A binder for this site on a GNAT family N-acetyltransferase from Nisaea faced a chemically mixed surface. Aromatic rings and a proline lay among arginines, acidic residues and exposed backbone groups, contributed by helices, strands and loops. Nonpolar surface had to be covered without leaving polar groups buried and unpaired. All structures and effects on binding were computed, the effects reflecting how each modelled interface was judged, and none was measured.

Target sequence: MTAESPDVFVRPVSEDDAAEIVLLLNRIIDAKTYTAMNELMSVADQRHFIRTLPERAVYLAALDGQSGKLLGVQDCLPDKENGAHCDISTFVSLDVFRKGVGSALFERMIAYTSQFGYRQIRAVIRSTNMQALAFYRAAGFRLGRPSNGKTEAVYLLTD

Starting binder: PTEEERRIYKKIILVLFIAELMFQYRLNKLKDEGKPEYEEEIKIIKKIIAKLQKLIIKYEKLAN

Folding the sequences together gives this model.
Amino acid sequence: MTAESPDVFVRPVSEDDAAEIVLLLNRIIDAKTYTAMNELMSVADQRHFIRTLPERAVYLAALDGQSGKLLGVQDCLPDKENGAHCDISTFVSLDVFRKGVGSALFERMIAYTSQFGYRQIRAVIRSTNMQALAFYRAAGFRLGRPSNGKTEAVYLLTD
Amino acid sequence: PTEEERRIYKKIILVLFIAELMFQYRLNKLKDEGKPEYEEEIKIIKKIIAKLQKLIIKYEKLAN
Repeated sequence: MTAESPDVFVRPVSEDDAAEIVLLLNRIIDAKTYTAMNELMSVADQRHFIRTLPERAVYLAALDGQSGKLLGVQDCLPDKENGAHCDISTFVSLDVFRKGVGSALFERMIAYTSQFGYRQIRAVIRSTNMQALAFYRAAGFRLGRPSNGKTEAVYLLTD
Repeated sequence: PTEEERRIYKKIILVLFIAELMFQYRLNKLKDEGKPEYEEEIKIIKKIIAKLQKLIIKYEKLAN
């Protein structure tokens, strides 16, 4: 229950978050452990991404409730080939090793994705990214077998 | 709160979540188009989003 995590506030990403999001992602990329992303996105690119999100996309920010600092982001984007499916990406600050940030994001994400009529949420994770695999498994995703260095995780949305 | 009150508050929160996201979509589209005639609508939408966020916090507290 999101209301039971008093120090984390979740809201849709706004354009003004772009610089802080880039800093968060750069920290994760510098750790070289958890993302395929190479530093492809500048602040301007992130701002453009936010401005041009497709219909039914959801992009959420988790903030520290006291300081307002960005703790994580999560997005679900509609699958181009199947409108009943969306693809999820989750990025949580390495500095905040608190177990509630990813869960707060995903609890809110379920509300949006269910309302938009999605039936399935899919994550594609590097098979060596043990933290991400553990997060999605604990969140209720069913993990598939690794293939080509990637593992798919699927969450089924019910009526 | 009573069980019925909590259920009602959660329904209100869901409506507010959806409204917040829909206004954010509109804001994103207006900023992408970038036309000067949208500047006043952008200001209004930002204020609406801020009010919706305050309402969400209020009802989340009431639901607990």

The binder met the target mainly through its first helix. There, Leu14, Phe17, Ile18 and Leu21 lay against a target helix bearing Arg108, Ala111, Tyr112, Gln115 and Phe116, while residues further along reached the region around the target's Pro12 and Arg51. Each candidate carried one mutation and was compared with the parent, the best design up to that point.

The first candidate changed the binder's Phe17 to Ile. The phenylalanine had rested against the target's Arg108 and Tyr112, with a backbone hydrogen bond to the tyrosine. The mutation was strongly disfavored by the calculation, and the candidate could not be placed reliably on the target. This parent may have depended on the broad aromatic ring, although no trustworthy contacts were available to test that idea.

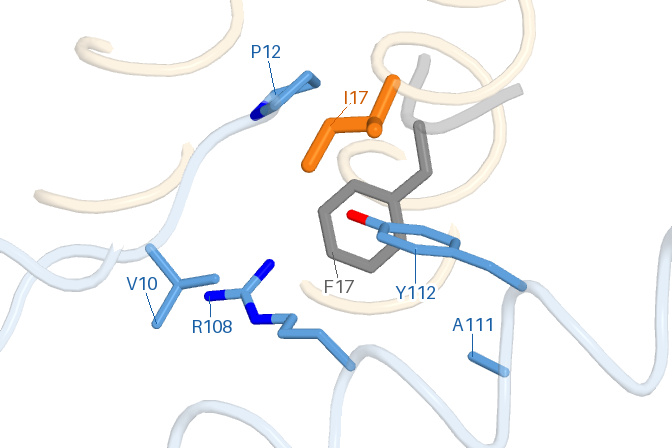
Binder Phe17 to Ile near target Pro12, Arg108, Ala111 and Tyr112, with the old side chain in gray, the new one in orange and target residues in blue. These views use one predicted model apiece and draw its polar contacts as dashes; a bond that most other predictions lack is treated as absent in the text.

The same Phe17, lying on the target's Arg108 and Tyr112, was next changed to Glu. This candidate ranked far lower than the parent, and its binding geometry was uncertain. Glutamate could in principle pair with the arginine, but the cost of removing water from a carboxylate beside the tyrosine ring probably outweighed any attraction.

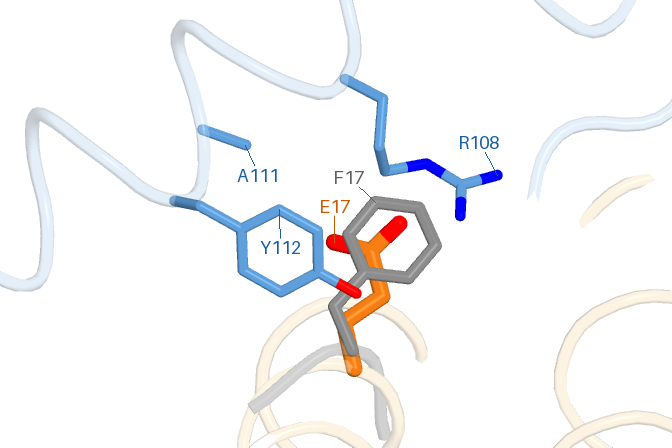
Phe17 to Glu, overlaid on the parent's pose, with target Arg108, Ala111 and Tyr112.

Further along the first helix, Gln24 touched the target's Pro12 and Ser14. Changing Gln24 to Phe gave a better predicted binder. The ring met the same residues, and the salt bridge to the target's Arg108 passed from the binder's Glu60 to its Glu20. Aromatic rings stack well on proline, so phenylalanine plausibly covered this surface better than a flexible amide. This candidate became the parent.

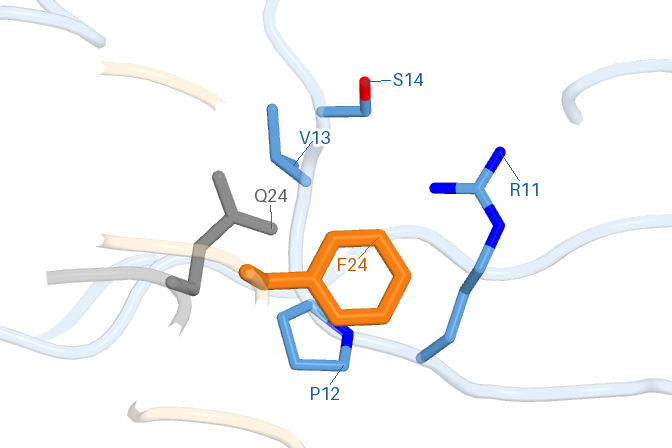
Gln24 to Phe beside target Arg11, Pro12, Val13 and Ser14.

Mutating Phe24 to Ala then removed the ring that lay across the target's Pro12 and Ser14. The candidate came out behind in the prediction. Alanine still reached Pro12 but no longer Ser14, and the binder's Glu60 regained its salt bridge to Arg108. A methyl group was probably too small to cover the patch.

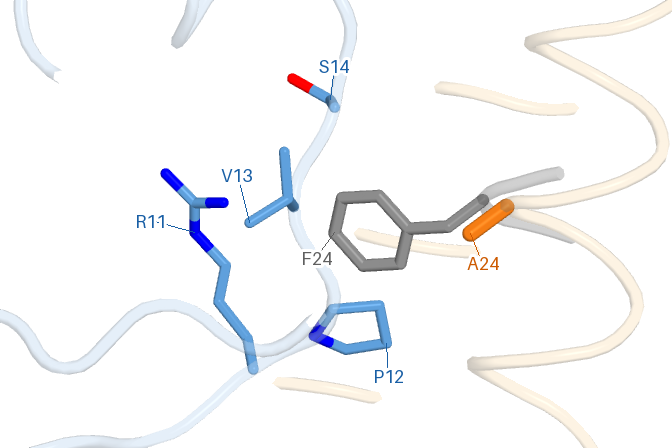
Phe24 to Ala with target residues Arg11 through Ser14.

One helical turn onward, the parent's Asn28 formed a hydrogen bond to the backbone of the target's Glu15. The change of Asn28 to Leu was disfavored by the calculation, and no dependable arrangement of the complex emerged. Leucine is similar in size but its side chain cannot form hydrogen bonds, which suggested that this position needed a polar group.

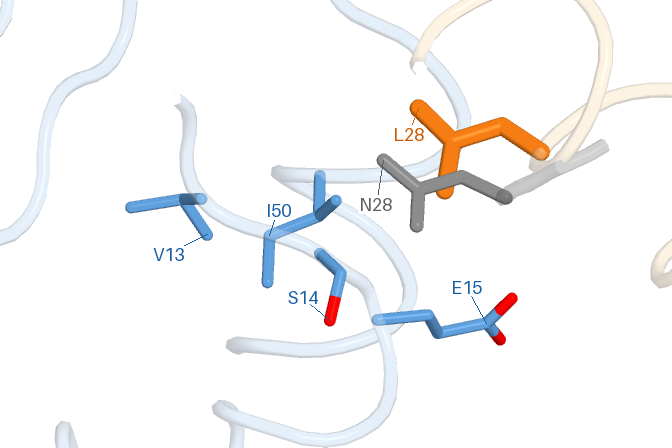
Asn28 to Leu near target Val13, Ser14, Glu15 and Ile50.

Another candidate changed Asn28 to Lys, again replacing the amide bonded to the target's Glu15 backbone. It was a poorer predicted binder than the parent. Lysine lay against the target's Arg51 and hydrogen bonded to its backbone, while the binder's Ile57 gained contact with the target's Pro6. Polarity alone thus appeared insufficient, perhaps because the longer side chain brought a positive charge close to an arginine.

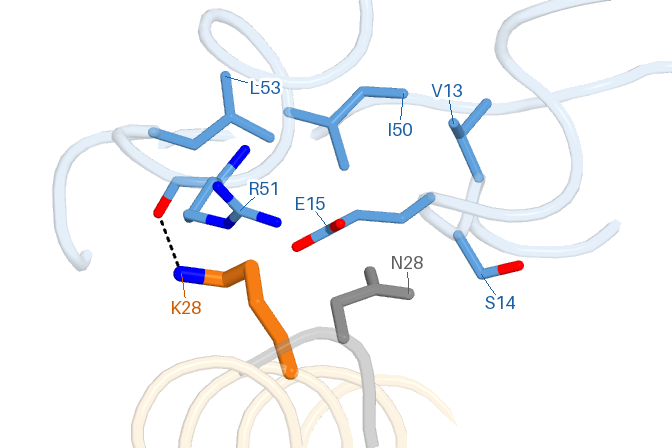
Asn28 to Lys among target Ser14, Glu15, Ile50, Arg51 and Leu53.

In the binder's second helix, Ile57 only grazed the target's Phe9. With Ile57 changed to Gln, the prediction was essentially unchanged. Glutamine made the same glancing contact, and presumably too little surface was buried for polarity to matter. The parent kept its isoleucine.

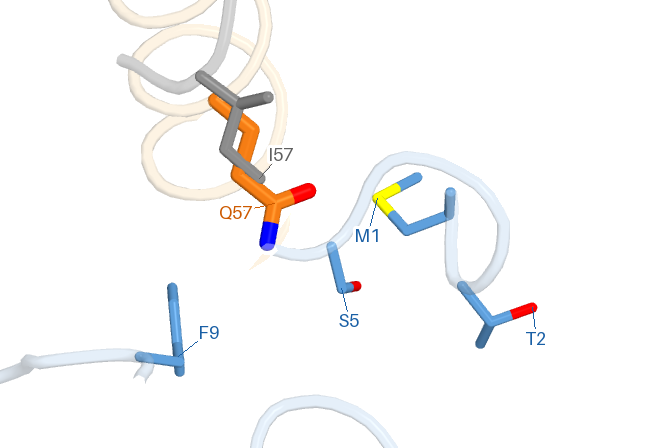
Ile57 to Gln near target Met1, Thr2, Ser5 and Phe9.

Back in the first helix, Tyr25 leaned on the target's Leu53 and hydrogen bonded to the backbone of Ala57. The candidate with Tyr25 changed to Lys ranked higher. Lysine gave up the Leu53 contact but bonded to the backbone of both Glu55 and Ala57. Its flexible chain and ammonium group probably suited the carbonyl oxygens of this target loop better than a rigid phenol did. The mutation was carried forward, so the parent now held Phe24 and Lys25.

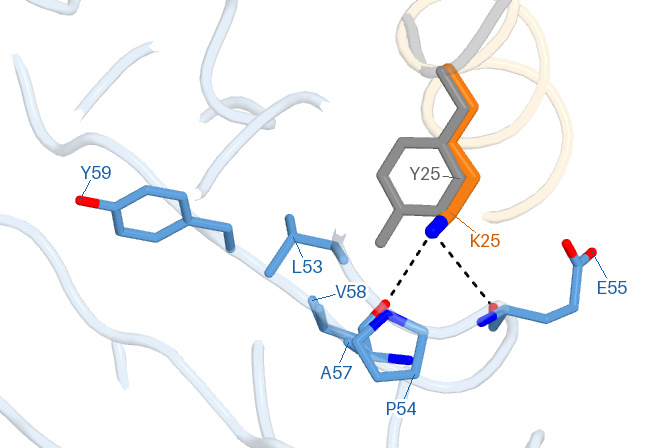
Tyr25 to Lys beside target Leu53, Pro54, Glu55 and Ala57.

In this parent, Phe24 spanned the target's Arg11, Pro12 and Ser14. Mutation of Phe24 to Asn gave a much poorer predicted binder. Asparagine retained Pro12 and made a hydrogen bond to the backbone of the target's Val13, but lost Arg11 and Ser14. The new bond apparently could not compensate for the surface left uncovered.

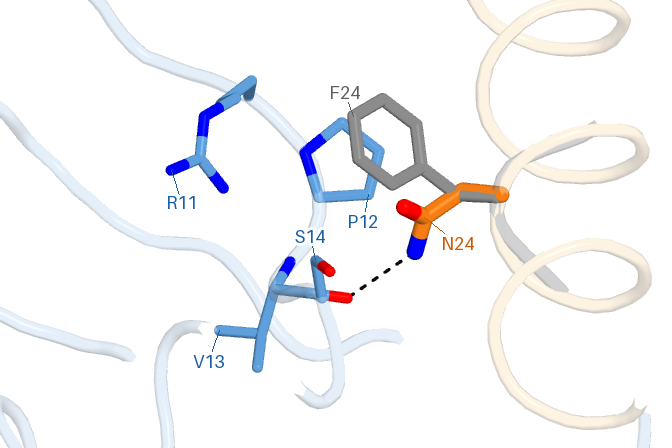
Phe24 to Asn facing target Arg11, Pro12, Val13 and Ser14.

Changing Phe24 to Gln put the starting residue back in place of the ring on the target's Arg11, Pro12 and Ser14. This candidate ranked lower. Glutamine touched Pro12, Val13 and Ser14, while the binder's Asn28 lost its contact with Ser14 and the hydrogen bond it had made in this parent to the Val13 backbone. An unfavorable approach of the binder's Asp32 to the target's Glu15 also disappeared. Phenylalanine had now outranked glutamine with either residue at position 25, supporting a role for the ring itself.

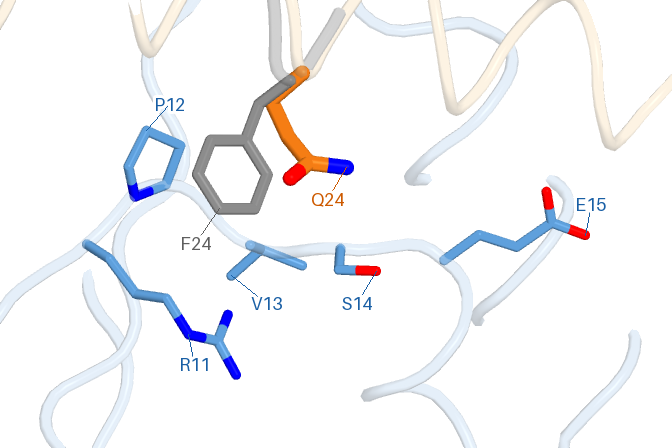
Phe24 to Gln alongside target residues Arg11 through Glu15.

Lys54, in the binder's second helix, brushed the target's Thr2. A change of Lys54 to Leu came out about level with the parent. Leucine made no consistent contact with the target, so the position probably lay outside the working interface. Lysine was retained.

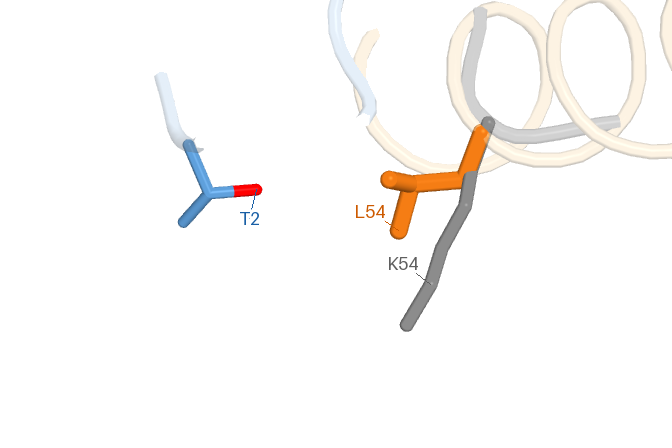
Lys54 to Leu with target Thr2.

The binder's Glu20 lay against the target's Pro12 and formed a salt bridge with Arg108. When Glu20 was changed to Leu, the candidate came out far behind in the prediction. Leucine kept the Pro12 contact but could not pair with the arginine. The binder's Phe17 also shifted, leaving Ala111 and Tyr112, including its backbone hydrogen bond, for the target's Pro12 and Leu60. The penalty may therefore have reflected disturbed packing nearby as well as the missing charge.

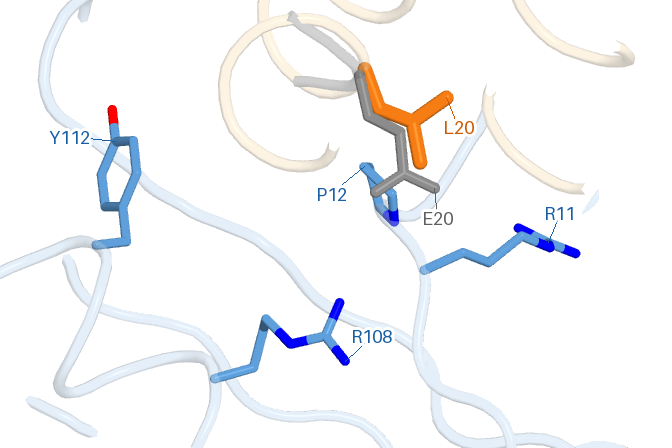
Glu20 to Leu among target Arg11, Pro12, Arg108 and Tyr112.

The change of Phe17 to Ile was then made in the parent carrying Phe24 and Lys25, where the ring contacted the target's Arg108, Ala111 and Tyr112 and the backbone bonded to Tyr112. Here the mutation was favored by the calculation. Isoleucine kept the contacts with Arg108 and Tyr112 and the hydrogen bond, and the binder's Lys61 gained a bond to the backbone of the target's Glu4. The binder's Glu20 lost its salt bridge to Arg108, showing that this pairing was dispensable here, and its Asn28 moved off the target's Ser14.

The contacts did not explain why a mutation so costly in the starting design now helped. Possibly Phe24 and Lys25 held the helix well enough for a smaller nonpolar residue to settle in, though their separate roles were not tested. This candidate became the parent.

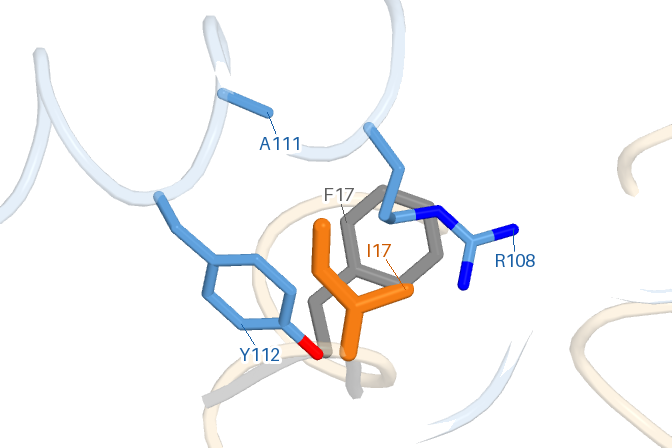
Phe17 to Ile against target Arg108, Ala111 and Tyr112.

The binder's Leu21 sat among the target's Pro12, Tyr112 and Phe116. Changing Leu21 to Ile, its isomer, was heavily disfavored by the calculation. Isoleucine kept those neighbors and added the target's Val58, and the binder's Lys25 regained a backbone bond to Ala57 that had lapsed in the parent. However, the binder's Leu14 lost contact with the target's Ala111. Branching closer to the backbone may have altered how the helix was seated, although the contacts hardly accounted for so large an effect.

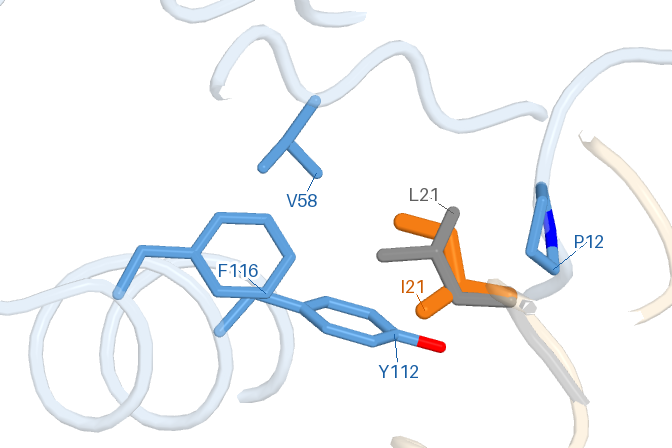
Leu21 to Ile surrounded by target Pro12, Val58, Tyr112 and Phe116.

Ile17, which rested on the target's Arg108 and Tyr112 and bonded to the tyrosine through backbone, was changed to Glu. The result was a far poorer predicted binder that could not be positioned with confidence. Glutamate had now been costly here in both backgrounds, consistent with a site that resisted burying a charge.

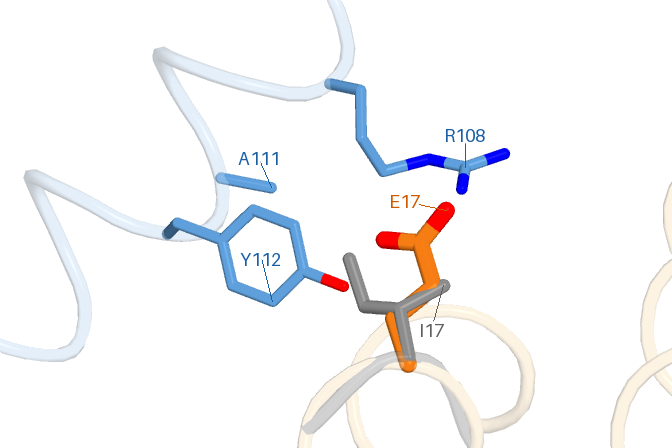
Ile17 to Glu, superimposed on the parent's pose, with target Arg108, Ala111 and Tyr112.

Mutating Ile17 to Ala shortened the side chain that covered the target's Arg108 and Tyr112. This candidate ranked much lower. Alanine preserved both contacts and the backbone hydrogen bond, and the binder's Lys25 again reached the backbone of the target's Ala57. The unchanged neighbors at position 17 probably concealed a loss of buried nonpolar surface.

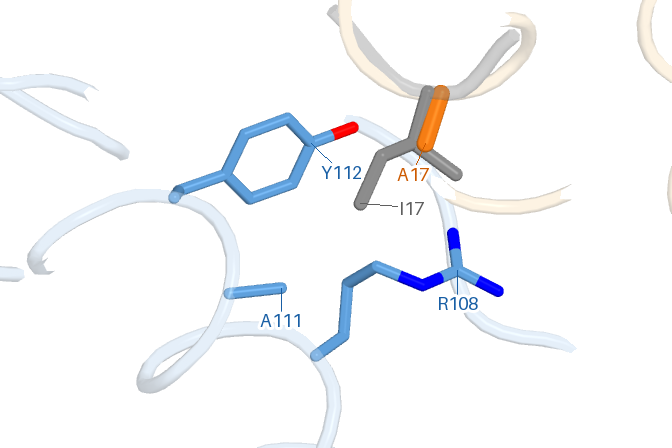
Ile17 to Ala next to target Arg108, Ala111 and Tyr112.

The best design overall combined Gln24 to Phe, Tyr25 to Lys and Phe17 to Ile. It was a far better predicted binder than the starting design, and its interface was modelled with confidence.

Final binder: PTEEERRIYKKIILVLIIAELMFFKRLNKLKDEGKPEYEEEIKIIKKIIAKLQKLIIKYEKLAN

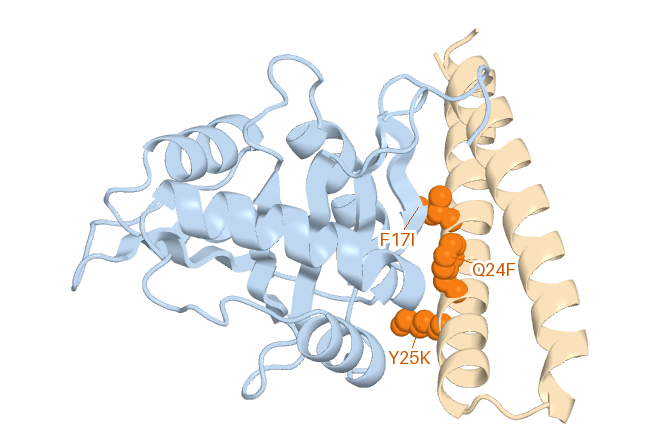
The whole final complex, with the target in pale blue, the binder in pale orange and the side chains that differ from the start as orange spheres.

Taken together, the predictions favored a helix presenting nonpolar side chains of particular shapes to the target's Pro12, Tyr112 and Phe116. Binder position 21 preferred leucine to isoleucine, and position 24 preferred an aromatic ring across Pro12 to alanine or an amide. Position 17 called for nonpolar bulk against Arg108 and Tyr112, with isoleucine preferred to phenylalanine only in the design that already held Phe24 and Lys25. The binder's Leu14 and Ile18 extended this face but were not varied.

Around that core, the predictions favored polar binder residues: glutamate at 20, lysine at 25 directed at the backbone of the target's Glu55 loop, and asparagine at 28 near the backbone of its Glu15. Positions 54 and 57 in the second helix were indifferent to the changes tried. The choices to avoid were an acidic or very small residue at 17, leucine at 20, branching next to the backbone at 21, loss of the ring at 24, and leucine or lysine at 28.